User: The target is the sulfurtransferase TusB from Methylomonas: MLHIVASSPVRPEWLERIGSGDDVVLLDAAALSARAGHRDNPLLQSVLDRECGVFVLREYAEACGLAPDAAMAGVAWTDYAGLVDLTVKHPVAHTWR
The starting binder is an antibody Fv: VH: EVQLVESGGGLVKPGGSLKLSCTASGFTFSDYAMSWVRQTPEKRLEWVAFISDDGSEKYYPDTVKGRFTISRDNAENTLYLQMSSLKSEDTAIYYCARISNDDFKYWGLGTTLTVSS VL: DIQMTQSPSSLSASLGGRVTITCKASQDITMWLAWYQHKPGKGPRLLIHYTSARQPGIPSRFSGSGSGRDYSFSISNLEPEDVATYYCLQFRRLWSFGAGTKLELK

The two are predicted to dock like this:
Amino acid sequence: MLHIVASSPVRPEWLERIGSGDDVVLLDAAALSARAGHRDNPLLQSVLDRECGVFVLREYAEACGLAPDAAMAGVAWTDYAGLVDLTVKHPVAHTWR
Amino acid sequence: EVQLVESGGGLVKPGGSLKLSCTASGFTFSDYAMSWVRQTPEKRLEWVAFISDDGSEKYYPDTVKGRFTISRDNAENTLYLQMSSLKSEDTAIYYCARISNDDFKYWGLGTTLTVSS
Amino acid sequence: DIQMTQSPSSLSASLGGRVTITCKASQDITMWLAWYQHKPGKGPRLLIHYTSARQPGIPSRFSGSGSGRDYSFSISNLEPEDVATYYCLQFRRLWSFGAGTKLELK
Repeated sequence: MLHIVASSPVRPEWLERIGSGDDVVLLDAAALSARAGHRDNPLLQSVLDRECGVFVLREYAEACGLAPDAAMAGVAWTDYAGLVDLTVKHPVAHTWR
Repeated sequence: EVQLVESGGGLVKPGGSLKLSCTASGFTFSDYAMSWVRQTPEKRLEWVAFISDDGSEKYYPDTVKGRFTISRDNAENTLYLQMSSLKSEDTAIYYCARISNDDFKYWGLGTTLTVSS
Repeated sequence: DIQMTQSPSSLSASLGGRVTITCKASQDITMWLAWYQHKPGKGPRLLIHYTSARQPGIPSRFSGSGSGRDYSFSISNLEPEDVATYYCLQFRRLWSFGAGTKLELK
């Protein structure tokens, strides 16, 4: 499943049932949750530890002033073409707001 | 801790057959797709087989298709590679790899196959 | 099949230096590319997932970048333990490795 998270802070109940093979995309204000030191980093780390991808769309991160070297380790930087690939990889997607 | 241990390598003549095994521990084996990857004497890495978590899907590159068969026994936490019609270009170190996020995060130490007259 | 052209085939560099390795894909792989380190007697080690995402425990002196067909991997502040062969892997469609780059220290 693809989990689309569009707001910050990220709520733990949104990702409670995430399993291996799922991916998370951080859109809009949720991109800031990937900043190293953000209070959501432990939750995002638990997603990475379950071997799920955590993706940030480069255009949103750049608009929020988040550079790749300021993000927590393990976060993947994608663009719109990569997002399309994720929607093809996952026939089921859910958006959390 | 994830561990993958390959076995069954050896010396085989061209046209021969050999079966490799990989025993997995430290994770729920049946939840993960698995792969075999080989390193040639020229130090090239080549993917050679994929099997889905439940064994329902298998993929091979053209170089081995029809000659190699990947299989798994989820009750025994074991991955297999049955190789037949072996050629000298199949000489390699064969690694068992677990698929994580669509790439190969965990690997064994490898087992060596030599195909020689 | 997606072919990966990796260059150079070998490098020699000094301690504390910086090296860059490139991979070019035969078609757009939309950042589905990983970098591996391989030392004799061990299985390959995943360093970087999805172009630039460093794995846990990988020092920041390792970095990756790129898009489309063109990808780069760099090591700064070279240390003796960096002597290894490095490979790119595309994983957009099945799996294809670059031919590898052998890194040695002067």
How does it sit?

Model: Structures and binding effects here all come from computation, not experiment, and numbering runs sequentially along each chain. VH Arg98, Ser100 and Asn101 gather around target Glu51, VH Asp102 pairs with target Lys89, and VH Tyr32 touches target Ser20. VL Thr30, Trp32 and Arg92 converge on the target's helical Asp85, while VL Met31, Tyr50 and Ala53 lie against its strands around Phe55, Ala76 and Thr78.

User: Is the VH Y106W/VL Y50I mutant predicted to bind worse than the start?

Model: No, better, and it becomes the current lead. VH Trp106 hydrogen-bonds to target Glu51, which tyrosine only grazed. VL Ile50 keeps target Phe55 and Ala76 but gives up Trp77 and Thr78. VH Asn101 also gains a bond to the target's Glu51 backbone. Neither change can be credited alone.

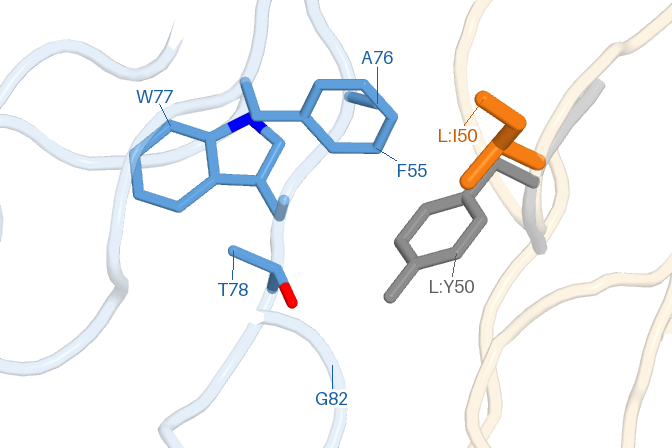
VL Y50I near target Phe55, Ala76 and Thr78, with the old side chain gray, the new orange and target residues blue. Throughout, dashed lines are the polar contacts of just the one model drawn; some don't hold up in repeat predictions, and the text doesn't count them.

User: What is predicted for VH Y32N/R98I?

Model: Decline, a steep one, with no reliable pose. VH Tyr32 touched target Ser20, and VH Arg98 formed a salt bridge with target Glu51. Isoleucine cannot pair with a carboxylate, which may be part of the cost.

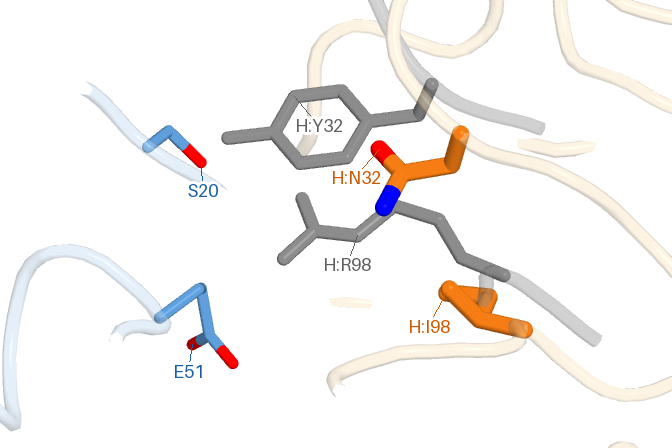
VH Y32N/R98I with target Ser20 and Glu51.

User: Tighter or looser after VH R98E alone?

Model: Much looser, in prediction, and the model cannot place it confidently. An acid replaces target Glu51's positive partner, presumably turning attraction into repulsion.

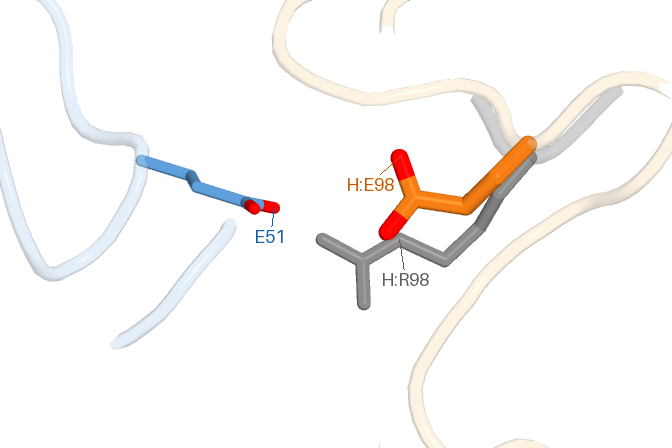
VH R98E laid onto the earlier pose, beside target Glu51.

User: What's the likely effect of VH S100K/VH W106R/VL T30Y/VL R54F?

Model: Likely a large loss in binding, with no dependable pose. VH Ser100 and Trp106 hydrogen-bonded to target Glu51, and VL Thr30 to target Asp85; VL Arg54 was peripheral. Adding positive charge near Glu51 apparently isn't enough, though the blame can't be divided.

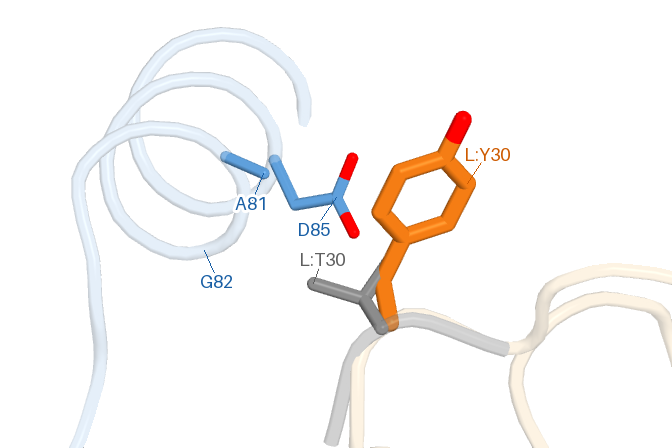
VL T30Y laid onto the earlier pose, near target Ala81 and Asp85.

User: Is VL W32K expected to bind worse than the current lead?

Model: Yes, far worse, and its placement is uncertain. The tryptophan packed against target Phe55 and Leu86 while hydrogen-bonding to Asp85. Lysine could pair with that acid, but probably cannot replace the broad ring.

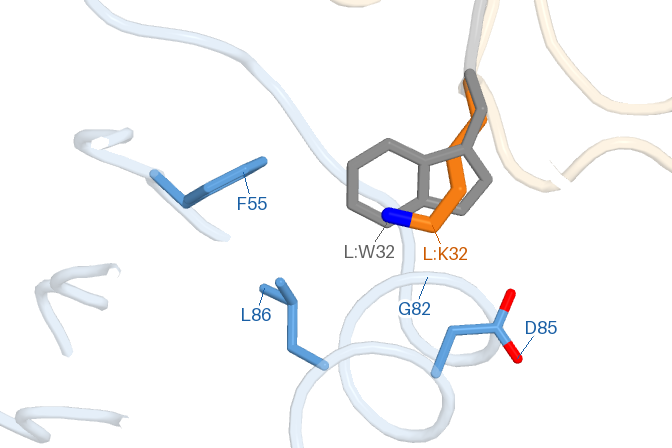
VL W32K among target Phe55, Asp85 and Leu86.

User: A verdict on the prediction on VH W106K/VL A53H?

Model: Decline, and a large one. No trustworthy pose emerges. VH Trp106 bonded to target Glu51, and VL Ala53 sat against target Gly74 and Ala76, where histidine may be too bulky.

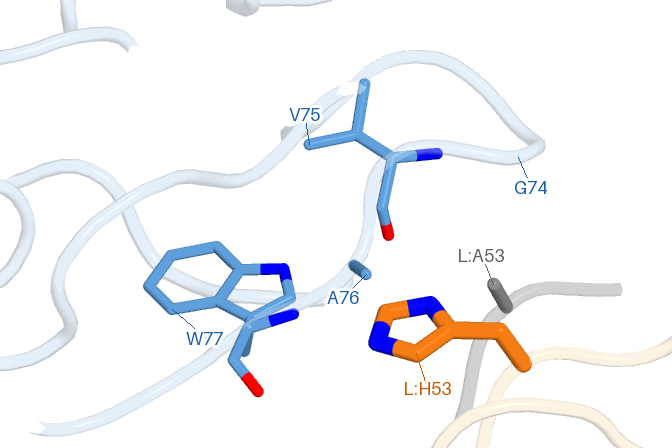
VL A53H beside target Gly74 and Ala76.

User: Does VH S100G/VL T30D bind tighter or looser?

Model: Far looser, the model predicts, without settling on a pose. Both changes remove a hydroxyl that bonded to a target acid, Glu51 for VH Ser100 and Asp85 for VL Thr30. The new aspartate may also repel Asp85.

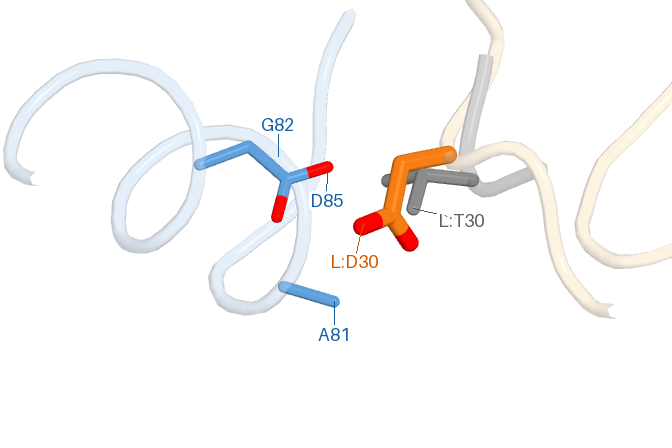
VL T30D laid onto the earlier pose, near target Ala81 and Asp85.

User: What is VH N101I likely to do?

Model: Likely weaken binding greatly, leaving no convincing pose. The asparagine touched target Cys52 and hydrogen-bonded to the Glu51 backbone. Isoleucine is similar in size but branched and nonpolar, suggesting that the amide matters.

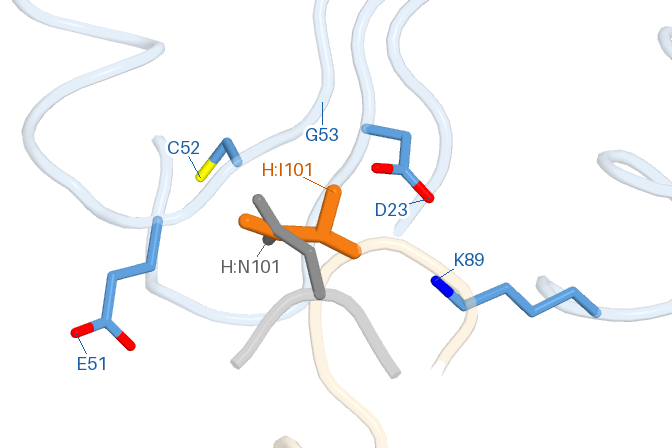
VH N101I near target Asp23, Glu51 and Cys52.

User: Is VH S100N/D102P predicted to be worse?

Model: Yes, much worse, with no reliable placement. VH Ser100 bonded to target Glu51, and VH Asp102 paired with target Lys89. Proline removes that charge and may also distort CDR-H3.

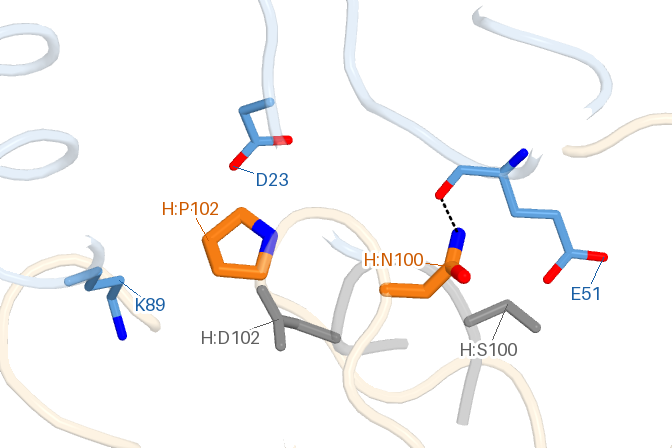
VH S100N/D102P with target Glu51 and Lys89.

User: What is expected of VH K105R/VH W106Y/VL M31I/VL S52N?

Model: Improvement. All are carried forward. VH Arg105 reaches target Glu51, whereas lysine had no steady contact, and VH Tyr106 gives up tryptophan's bond to it. VL Ile31 keeps target Phe55 and Thr78 but loses Gly82. VL Asn52 hydrogen-bonds to the backbone of target Val75 and Trp77, where serine only brushed Trp77. An amide suits exposed strand backbone, though its share is unknown.

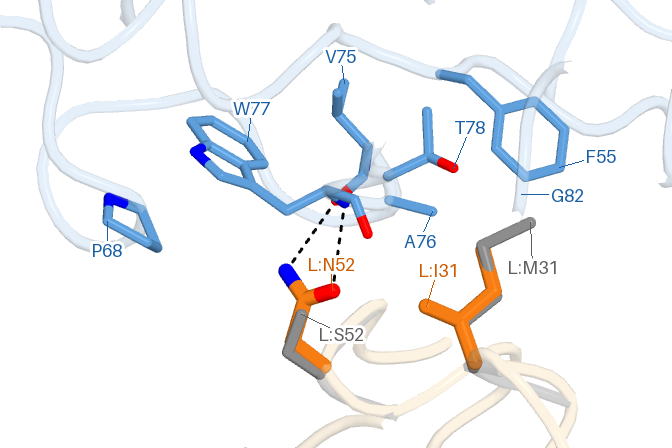
VL M31I/S52N near target Phe55, Val75, Trp77 and Thr78.

User: Tighter or looser with VH Y32R/VL A53H?

Model: Predicted much looser, with no credible pose. The changes replace the residues resting on target Ser20 and on Gly74 and Ala76. Histidine at VL 53 again accompanies a loss, but again has company.

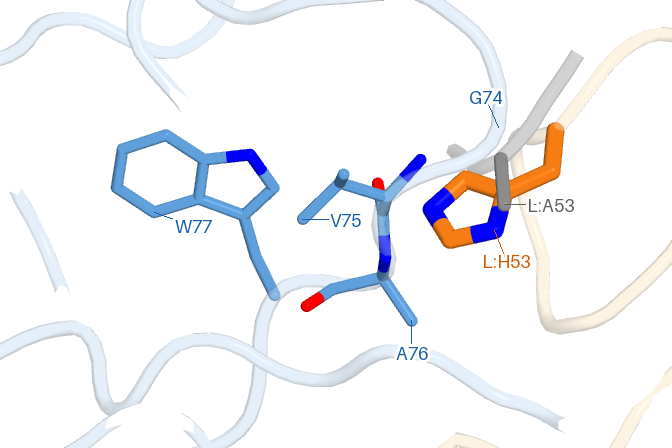
VL A53H near target Gly74, Val75 and Ala76.

User: What's the likely effect of VH N101H/VL W32L?

Model: Likely a loss in binding, and the antibody sits differently. VH 101 leaves target Glu51 and Cys52 for Asp85, bonding through its backbone. VL 32 leaves target Phe55, Asp85 and Leu86 for Leu83 and Thr87. The original residues may help fix the orientation.

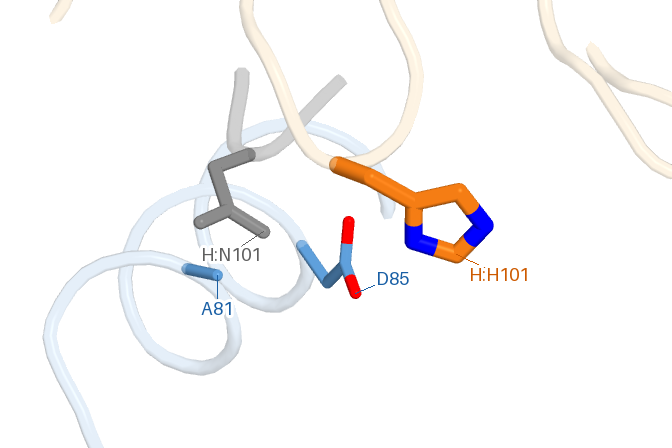
VH N101H near target Ala81 and Asp85, with the old binder laid onto the new pose.

User: Is VH Y106N/VL I50Y modelled as worse than the current lead?

Model: No, better, so it takes over. VH 106 goes from grazing target Glu51 to no steady contact. The restored VL Tyr50 keeps target Phe55 and Ala76, adds Gly53, and hydrogen-bonds to Asp23 and Lys89, as isoleucine cannot. VH Asn101 bonds to that pair too, while VL Asn52 loses its bond to target Val75. Since the earlier move away from Tyr50 also accompanied a gain, its value may depend on its neighbors.

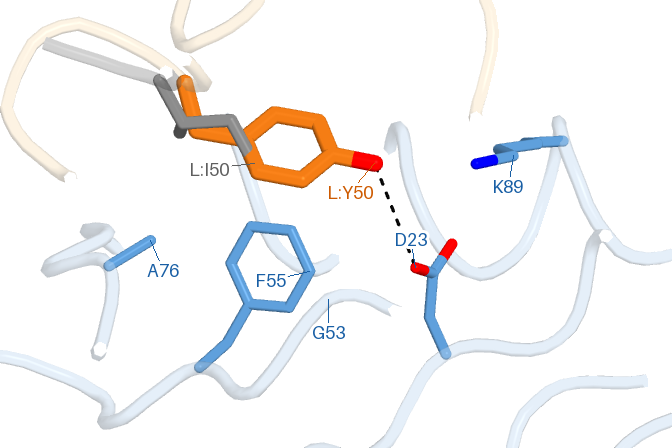
VL I50Y among target Asp23, Phe55, Ala76 and Lys89.

User: A verdict on the computed effect of VH R98L/VL T30A/VL N52G/VL R92F?

Model: Decline, a severe one, and the pose is unresolved. The changes remove VH Arg98's salt bridge to target Glu51, VL Arg92's to target Asp85, and the side chains hydrogen-bonding to Asp85 and the Trp77 backbone. None of the replacements offers a polar side chain in return.

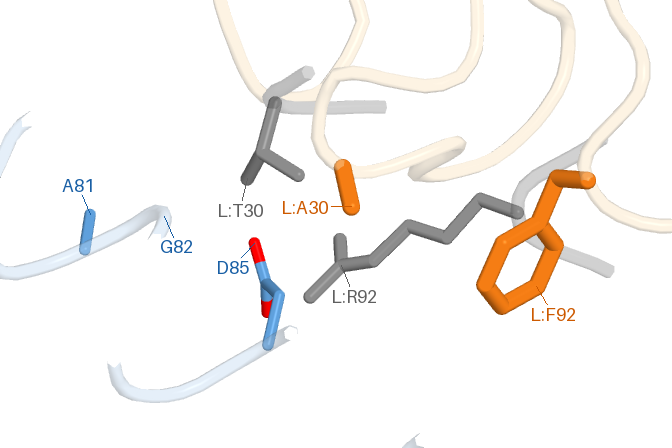
VL T30A/R92F near target Ala81 and Asp85.

User: Tighter or looser after VH N101L/VL A53I?

Model: Far looser by prediction, with no firm pose. Leucine cannot reproduce VH Asn101's hydrogen bonds to target Asp23 and Lys89, and isoleucine may crowd target Ala76, where VL Ala53 rested.

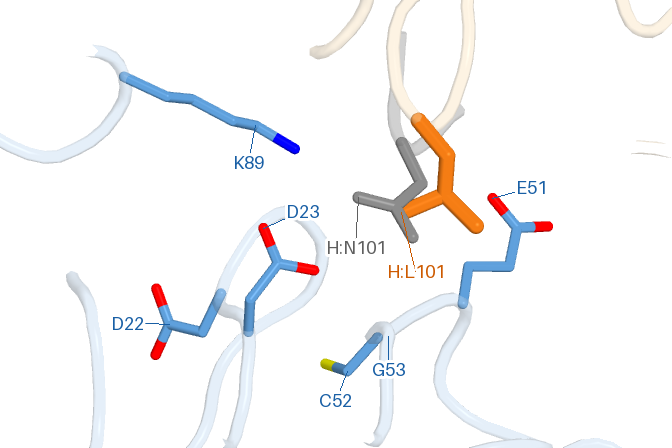
VH N101L near target Asp23, Glu51 and Lys89.

User: What's likely with VH S100R/VL N52L?

Model: Likely a large loss in binding, even though VH Arg100 upgrades serine's hydrogen bond with target Glu51 to a salt bridge. VL Leu52 touches target Pro68 and Trp77 but loses the backbone bond, and VH Asn101 loses target Asp23 and Lys89. The new ion pair apparently cannot make up for these.

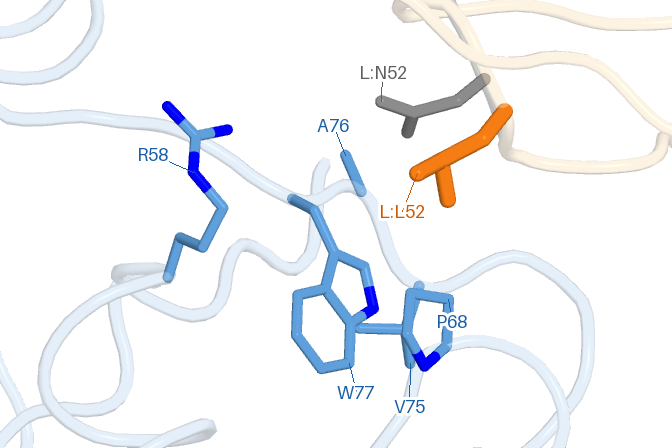
VL N52L near target Pro68 and Trp77.

User: Is VL F91Y predicted to bind worse?

Model: No, better, and it becomes the current lead. Neither ring steadily touches the target. VH Asn101 gains target Gly21, while VL Tyr50 loses its bonds to target Asp23 and Lys89, and VH Ser100 packs less against Glu51. These contacts don't explain the gain, which may be indirect.

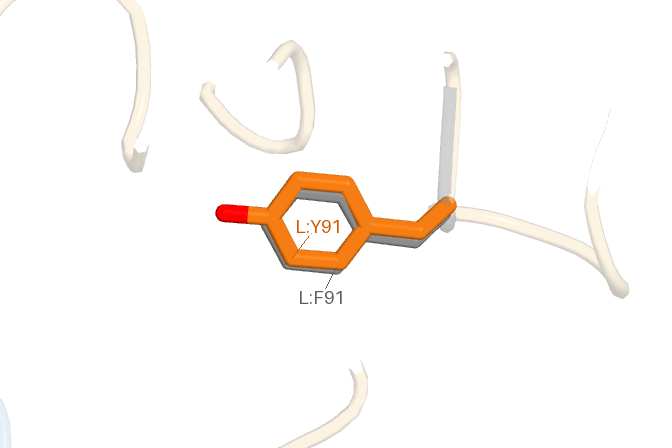
VL F91Y, with no target residue close enough to draw.

User: The prediction for VH N101A/VL T30K?

Model: Decline, by a wide margin. VH Ala101 loses target Gly21 and the hydrogen bond to Asp23, and merely skims Glu51. VL Lys30 still touches target Asp85 but forms no salt bridge, and loses both threonine's hydrogen bond and the contact with Ala81.

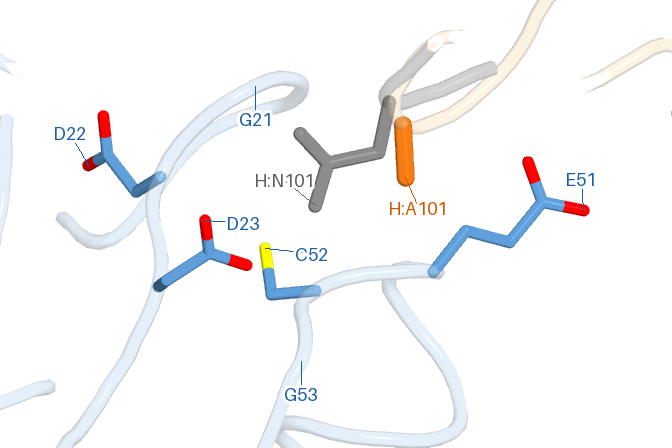
VH N101A near target Gly21, Asp23 and Glu51.

User: Which design is best overall, and what does this target want?

Model: The best is the lead completed by VL F91Y: VH: EVQLVESGGGLVKPGGSLKLSCTASGFTFSDYAMSWVRQTPEKRLEWVAFISDDGSEKYYPDTVKGRFTISRDNAENTLYLQMSSLKSEDTAIYYCARISNDDFRNWGLGTTLTVSS VL: DIQMTQSPSSLSASLGGRVTITCKASQDITIWLAWYQHKPGKGPRLLIHYTNARQPGIPSRFSGSGSGRDYSFSISNLEPEDVATYYCLQYRRLWSFGAGTKLELK

It carries VH K105R/Y106N and VL M31I/S52N/F91Y, has a confidently modelled interface, and is predicted to bind far better than the start.

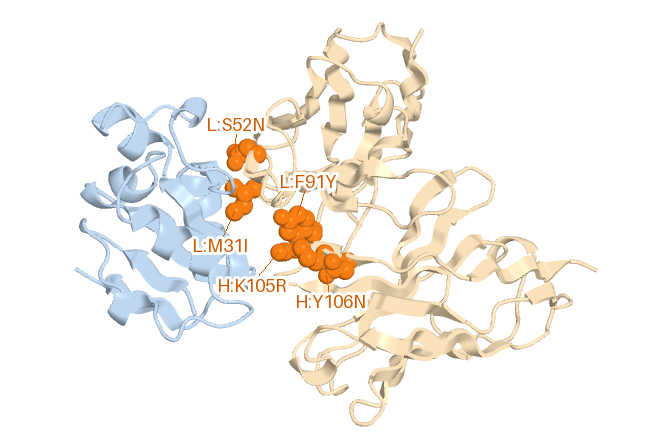
The final complex, target pale blue and binder pale orange, with side chains that differ from the start as orange spheres.

The predictions favor polar partners for the target's charges. Target Glu51 takes VH Arg98, Ser100 and Arg105; Asp85 takes VL Thr30, Trp32 and Arg92; Lys89 takes VH Asp102; and Asp23 takes the amide of VH Asn101. Along the target's strands, they favor hydrophobic packing from VL Ile31 and Tyr50, a backbone-binding amide at VL 52 and a small residue at VL 53. VH 106 needs no direct contact, and tyrosine is preferred to phenylalanine at VL 91.

The clearest things to avoid, each shown by a single change, are an acid at VH 98, isoleucine at VH 101 and lysine in place of VL Trp32. Bulk at VL 53 and replacing VH Ser100 or VL Thr30 also look unfavorable, though those changes only appear alongside others.